User: A tyrosine on a loop, with arginines nearby, marks this site on a DNA-binding MarR family transcriptional regulator from Rudaeicoccus suwonensis. What do the predictions say about a minibinder against it?

Target: MATMVTPESAAASRDEAAAHVTPRLLYTVKQLELAVRAAITQIVEPHDLTVTQYTALSVLARPRPQTVSDLARHSFVRAQSMSEVIGSLEERKLVRRRRYPQDRKRIYIELTAKGAKLLASLEDDMNGLEDAVFGGLTSSQRRRMSQWLGDARSKAEHLHT

Starting binder: SDDGDLQELVERILRLLRMFKTNEIDADELKERVEKIIERLSDEEAMKLFERVYHEAGDRPEYYFARFVLSEVGPDVWFEYALEN

Predicted starting complex, target first:
Amino acid sequence: MATMVTPESAAASRDEAAAHVTPRLLYTVKQLELAVRAAITQIVEPHDLTVTQYTALSVLARPRPQTVSDLARHSFVRAQSMSEVIGSLEERKLVRRRRYPQDRKRIYIELTAKGAKLLASLEDDMNGLEDAVFGGLTSSQRRRMSQWLGDARSKAEHLHT
Amino acid sequence: SDDGDLQELVERILRLLRMFKTNEIDADELKERVEKIIERLSDEEAMKLFERVYHEAGDRPEYYFARFVLSEVGPDVWFEYALEN
């Protein structure tokens, strides 16, 4: 089976091999996360926030009670690190700690009006980032991508280390 | 002395929320002025006032900050009401 390979056939074979070498989706997702994280840092840094602080504030904007452990899980950091983040935000009066009569064993973290205002002031910049990155997609394509990424995230979260 | 007095307090808080949204007052002033409105109210009276404010604010963007300030300055039982509604 030693076949005669013409220069044109060899060139086509190299082009086909190059066309079949694609990065893993895991690598592509990682590169996107790094780029988006850098962009978010630029948006929040003028307000003296880290990305982790911004993430904590954005989770607290939801109308659900949150403990430090809840926030750490959503931010992919250890609870000890999140405690430091919360302390820093509390010093700026962006969040507060609350203990309630029905659940006096737990300390909940709440977003203050000041913290909510800061988050709201970032909304246009965050929407602009979303549009800059994904605005070339149709509404249907964005819904499909959101589904695919959400499903993948759920499956990844069920993997143990 | 009745619903008219309550509605006047509701309208005062709604105005403060609009002023805060438009940066006419800051968060410390919003908190202080709402605290002053409720300082002589019982917890029951403050709950009734806050419930009315919460319902009138609804999803209107000029009152977006209502739930945050009410939770921040309200009696502890208000937090439970806000979580359920």
């Amino acid at each position: 089976m030693a076949t005669m390979v013409t220069p044109e056939s060899a060139a086509a074979s190299r082009d086909e091999a190059a066309a079949h070498v694609t990065p893993r989706l895991l690598y592509t997702v990682k590169q996107l996360e790094l780029a988006v994280r850098a962009a978010i840092t630029q948006i929040v840094e003028p307000h003296d926030l880290t990305v982790t602080q911004y993430t904590a504030l954005s989770v607290l904007a939801r109308p659900r009670p949150q403990t430090v452990s809840d926030l750490a899980r959503h931010s992919f950091v250890r609870a000890q690190s999140m405690s430091e983040v919360i302390g820093s935000l509390e010093e700026r009066k962006l969040v507060r700690r609350r203990r309630y009569p029905q659940d006096r064993k737990r300390i909940y973290i709440e977003l203050t009006a000041k913290g909510a205002k800061l988050l709201a002031s970032l909304e246009d910049d965050m929407n602009g980032l979303e549009d800059a990155v994904f605005g070339g997609l149709t509404s249907s394509q964005r819904r499909r991508m959101s589904q695919w990424l959400g499903d993948a995230r759920s499956k990844a979260e069920h993997l143990h280390t | 002395s009745d619903d008219g007095d309550l509605q006047e307090l509701v309208e005062r808080i709604l105005r403060l929320l609009r002023m805060f949204k438009t940066n006419e007052i800051d968060a410390d002033e919003l908190k202080e002025r709402v605290e002053k409105i409720i300082e002589r109210l019982s917890d029951e009276e403050a709950m009734k006032l806050f419930e009315r404010v919460y319902h009138e604010a609804g999803d209107r963007p000029e009152y977006y900050f209502a739930r945050f300030v009410l939770s921040e300055v309200g009696p502890d039982v208000w937090f439970e009401y806000a979580l359920e509604n």

Expert: Binder helices lie across the target's Ala113 to Lys117 helical stretch, its strand residues Arg96, Arg98 and Glu110, and neighboring loops. Every structure and binding outcome here comes from computation, not experiment.

User: What does F20W do to the binder?

Expert: Phe20, in its first helix, rests against target Ala113 and Lys117, hydrogen bonding to the latter through its backbone. Computed binding goes down. Tryptophan keeps these contacts, but the binder shifts, perhaps to accommodate the larger ring.

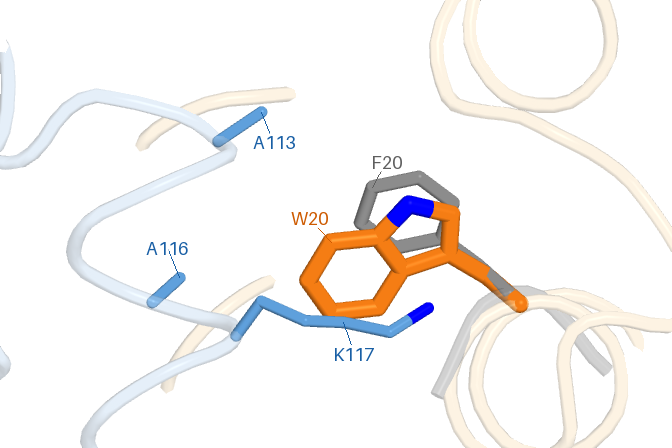
F20W near target Ala113, Ala116 and Lys117, with the old side chain gray, the new one orange and target residues blue. Here and below, any dashes link polar atoms that lie close in one sampled model; the text counts only contacts that most of the models share.

User: And S71K?

Expert: Binder Ser71, in helix four, hydrogen bonds to target Glu110 and, through its backbone, Arg98. The mutant scores below the working design, and its placement is uncertain. Lysine may be too long here.

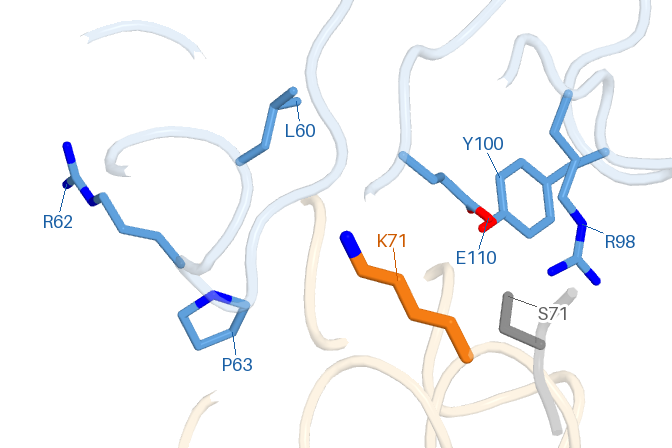
S71K with target Arg62, Arg98 and Glu110.

User: What about T22A with E72R?

Expert: Binder Thr22 has no lasting target contact, while Glu72 touches target Arg96 and Thr112 and hydrogen bonds to the Ala113 backbone. Predicted binding is much weaker, with no reliable pose. Arginine could repel target Arg96, though the two effects cannot be separated.

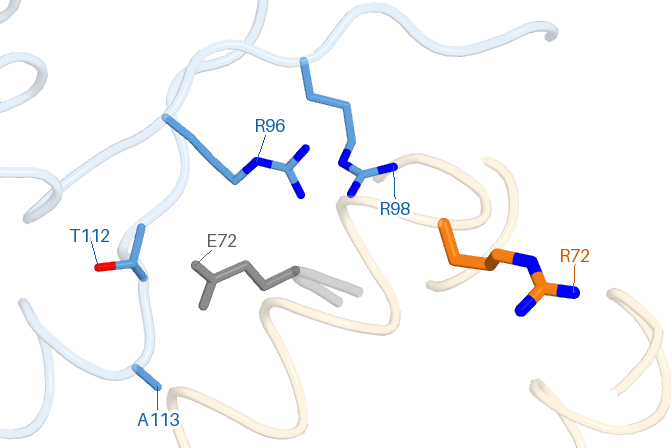
E72R with target Arg96, Thr112 and Ala113.

User: How does R67P fare?

Expert: Binder Arg67, in helix four, hydrogen bonds to the backbone of target Ala61. This mutant is a poorer predicted binder. Proline only grazes that alanine and the binder shifts, possibly because proline strains the helix.

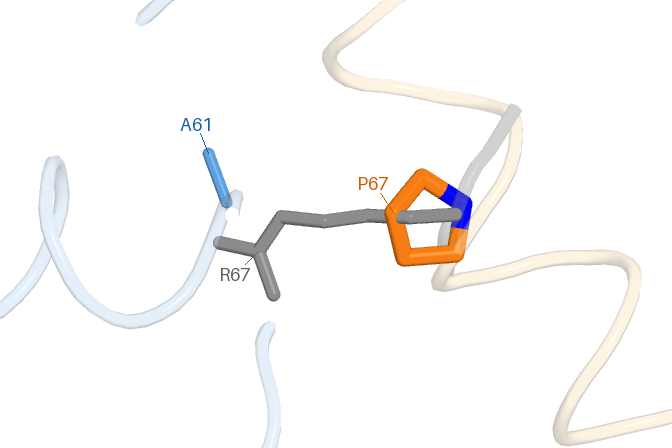
R67P beside target Ala61.

User: What happens with F68N?

Expert: Binder Phe68 lies against target Leu111, Ala113 and Ala116. The substitution is computed to be unfavorable. Asparagine hydrogen bonds to the target's Leu111 backbone and touches Thr112 and Ala113, which apparently cannot replace the ring's nonpolar coverage.

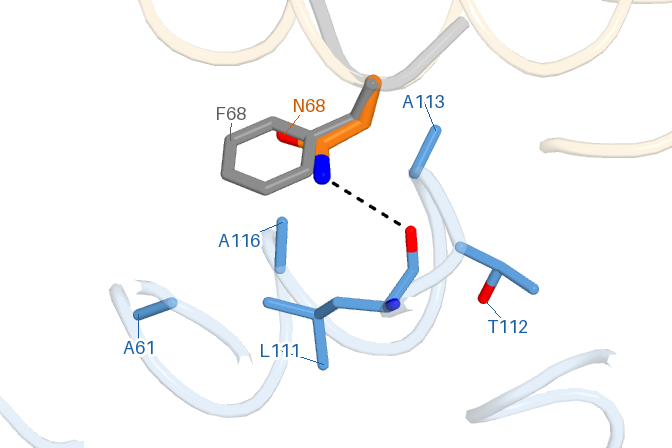
F68N with target Leu111, Thr112, Ala113 and Ala116.

User: And F65Q?

Expert: Binder Phe65, a helical turn earlier, covers target Ala116 and Lys117. Computed binding goes down sharply, and no dependable pose emerges. Polar glutamine probably suits the alanine and the lysine's hydrocarbon stem poorly.

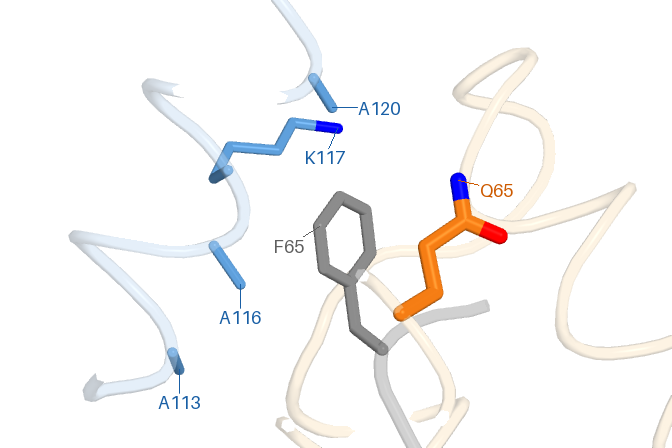
F65Q with target Ala116, Lys117 and Ala120.

User: What does E72T do?

Expert: It replaces the binder glutamate beside target Arg96, Thr112 and Ala113. The mutant scores far below the working design and cannot be placed with confidence. Glutamate's reach and negative charge, both absent in threonine, may matter here.

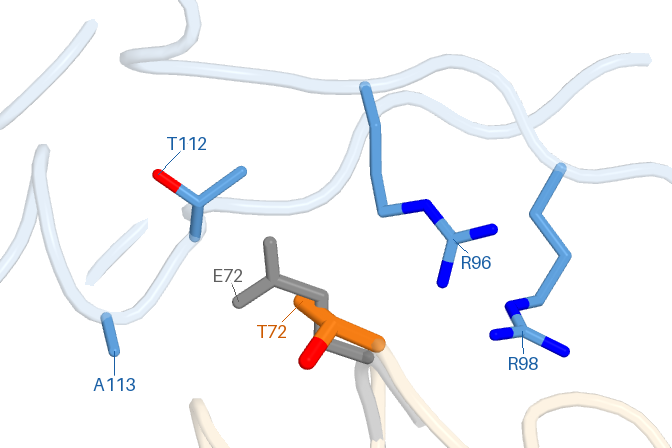
E72T with target Arg96, Thr112 and Ala113.

User: How about L83I?

Expert: Binder Leu83, in helix five, touches target Pro65. Predicted binding is essentially unchanged, so leucine stays. Isoleucine touches target Pro65 and Tyr100, and the similar side chains seem interchangeable.

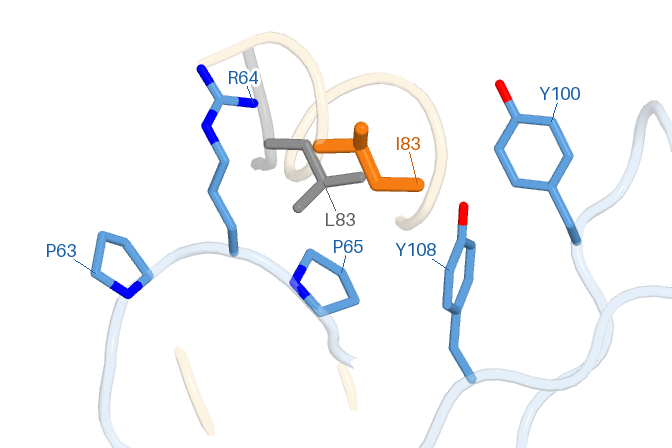
L83I with target Pro65 and Tyr100.

User: And F20R together with E72D?

Expert: Binder Phe20 contacts target Ala113 and Lys117, and Glu72 contacts target Arg96, Thr112 and Ala113. The pair is computed to be strongly unfavorable, leaving the pose unresolved. Arginine might repel the lysine, or aspartate might fall short of its partners.

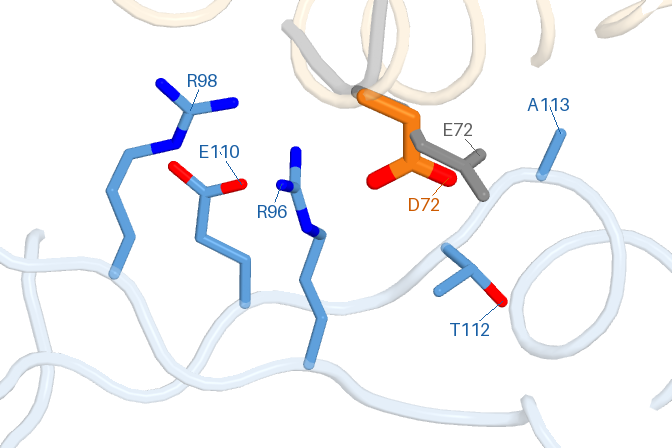
E72D with target Arg96, Thr112 and Ala113.

User: What about F68W with F79D?

Expert: Binder Phe68 meets target Leu111, Ala113 and Ala116, while Phe79, in helix five, meets target Arg98, Tyr100 and Glu110. This is a far poorer predicted binder, without a trustworthy pose. Crowding by tryptophan or the loss of the Phe79 ring could each contribute.

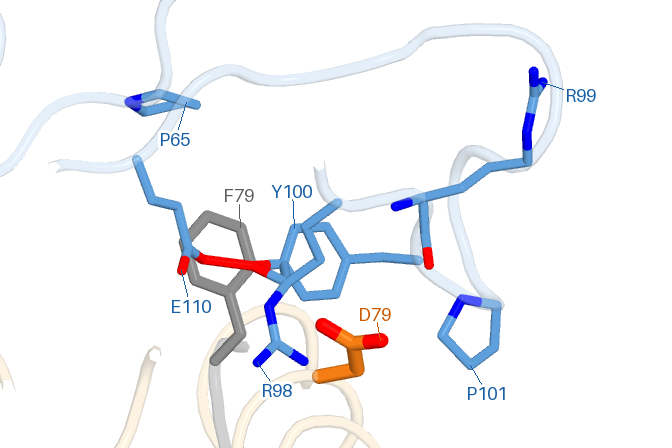
F79D with target Arg98, Tyr100 and Glu110.

User: And F79K alone?

Expert: This replaces only the binder ring against target Arg98, Tyr100 and Glu110. Computed binding goes down steeply, and the arrangement is uncertain. With either charge faring badly here, albeit aspartate in a pair, the flat aromatic face probably matters.

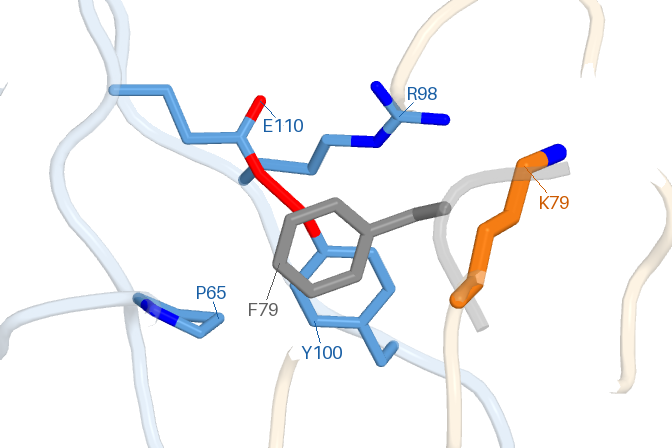
F79K with target Arg98, Tyr100 and Glu110.

User: What do F20T and L30N do?

Expert: Binder Phe20 sits on target Ala113 and Lys117, and Leu30, in helix two, just brushes Ala113. Predicted binding is weaker. The binder shifts, threonine hardly reaches target Lys117, and asparagine makes no consistent contact. Either loss of nonpolar surface could be responsible.

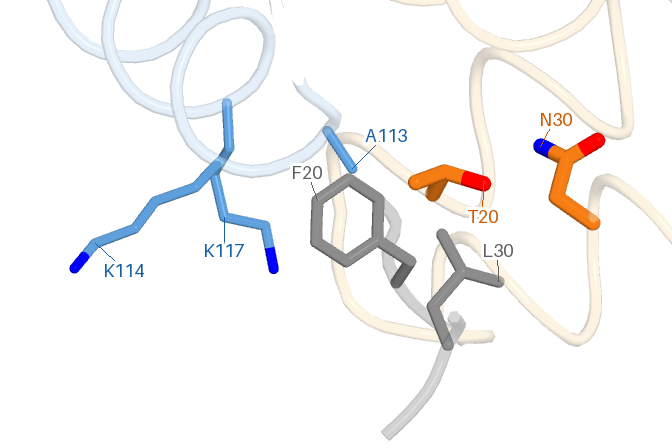
F20T and L30N with target Ala113, Lys114 and Lys117.

User: How does F20K compare?

Expert: The same binder ring on target Ala113 and Lys117 becomes lysine. The mutant scores far below the working design, with no credible placement. Charge repulsion may add to the loss of a ring that seems to fit better than any replacement tried.

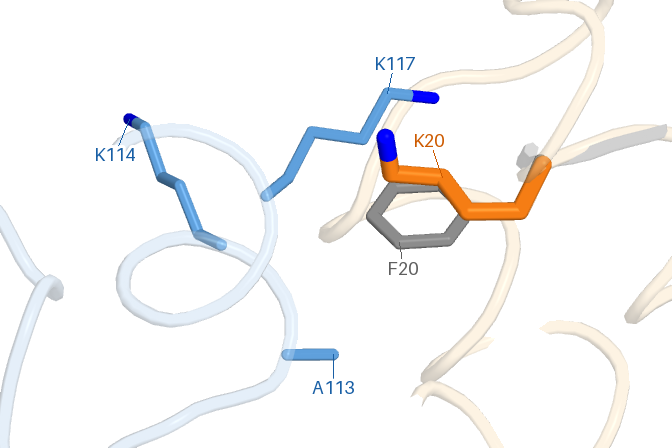
F20K with target Ala113, Lys114 and Lys117.

User: What about N23D?

Expert: Binder Asn23, in the loop after helix one, hydrogen bonds to target Lys117. Computed binding goes up, and this becomes the working design. Aspartate forms a salt bridge with the lysine, the likely benefit of adding charge without bulk. The pose also shifts, bringing binder Tyr54 against target Pro63.

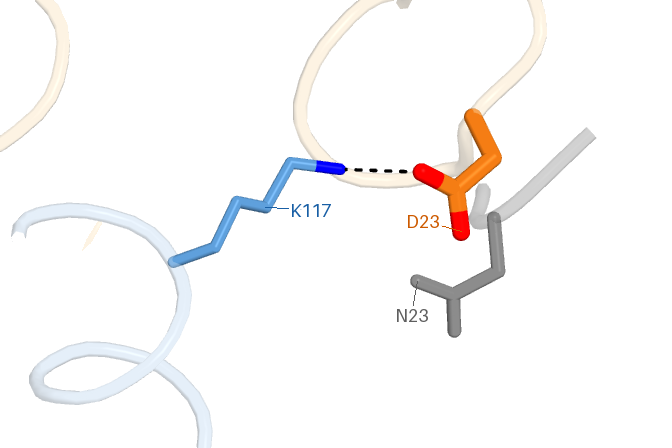
N23D beside target Lys117.

User: And P61S on that background?

Expert: Binder Pro61, in helix four, contacts target Ala120. The mutant is a better predicted binder, so serine is kept. It only skims target Ala120 and Glu123, and binder Tyr63 loses its hold on target Ala61. The contacts do not explain the gain.

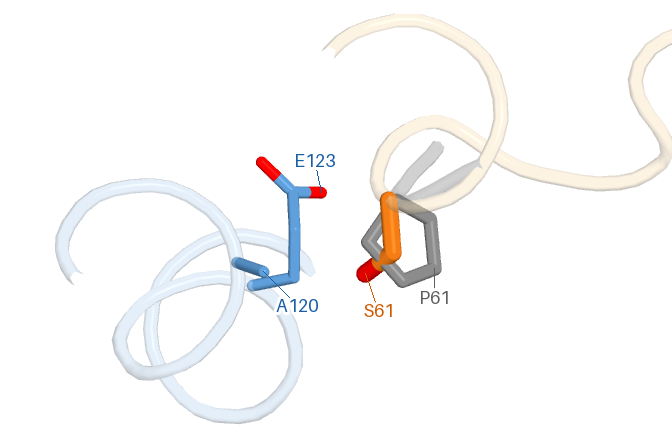
P61S with target Ala120 and Glu123.

User: What happens with R67V and L83I?

Expert: Binder Arg67 now lies along target Ala61, Arg62 and Pro63, with a hydrogen bond to the Arg62 backbone and a salt bridge to Glu110. Binder Leu83 grazes target Arg64. Predicted binding is stronger, and both substitutions carry forward. Valine retains the loop packing, isoleucine has no stable contact, and binder Trp78 gains contacts with target Arg64 and Tyr100. A compact residue at 67 may let the surfaces settle together, provided it spares the helix as proline may not. Still, neither substitution is tested alone on this background.

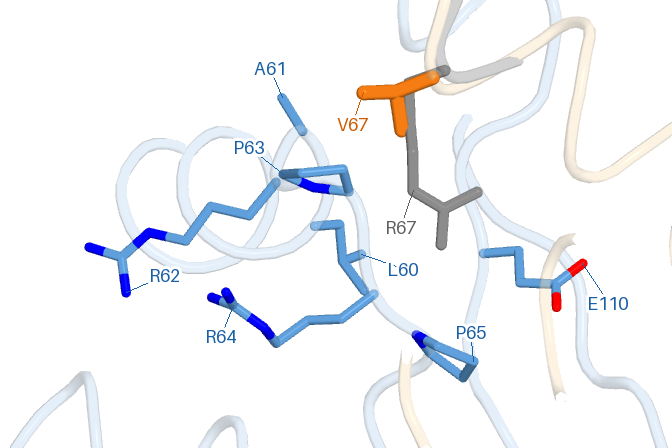
R67V with target Ala61, Arg62, Pro63 and Glu110.

User: And S71Q?

Expert: Binder Ser71 now hydrogen bonds through its backbone to target Arg96 and Arg98. The substitution is computed to be unfavorable. Glutamine keeps the Arg98 bond and presses on target Glu110, while binder Trp78 loses its hydrogen bonds to target Tyr100 and Glu110. As with lysine, length may be the problem.

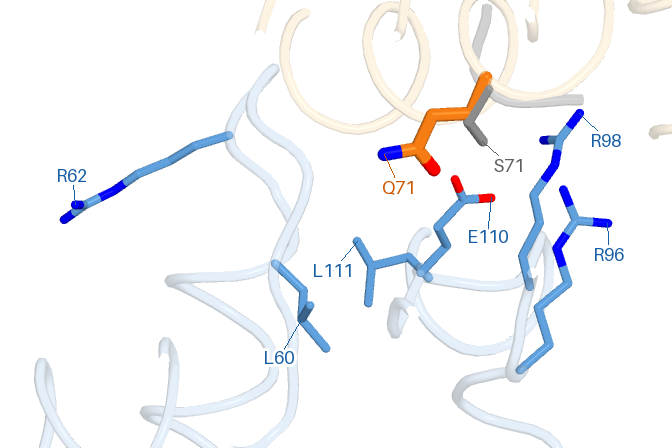
S71Q with target Arg96, Arg98 and Glu110.

User: Which design comes out best overall?

Expert: The one carrying N23D, P61S, R67V and L83I. It scores far above the start, and its interface is confidently predicted.

Its sequence: SDDGDLQELVERILRLLRMFKTDEIDADELKERVEKIIERLSDEEAMKLFERVYHEAGDRSEYYFAVFVLSEVGPDVWFEYAIEN

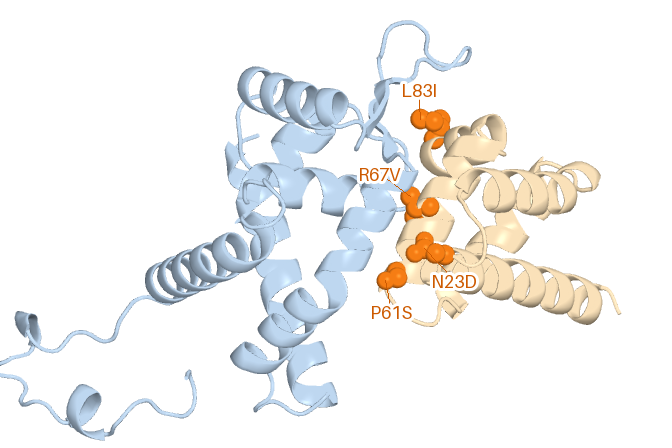
The final complex, target pale blue and binder pale orange, with side chains that differ from the start as orange spheres.

User: So what does this target want from a binder?

Expert: The predictions favor phenylalanines at binder positions 20, 65 and 68, covering the target from Thr112 to Ala120, and at 79, against the target's Tyr100 loop. They favor acids facing basic residues, with binder Asp23 at target Lys117 and Glu72 at target Arg96. Binder position 71 does best as a small serine, its backbone bonding to the target's strand arginines. Serine at 61 is favored for unclear reasons, as is valine at 67 alongside isoleucine at 83. Binder Tyr64 and Trp78 also contribute to the modelled interface, though neither is varied.

The predictions argue against polar or charged replacements for those phenylalanines, tryptophan at 20, proline at 67, long side chains at 71, and giving up the glutamate at 72.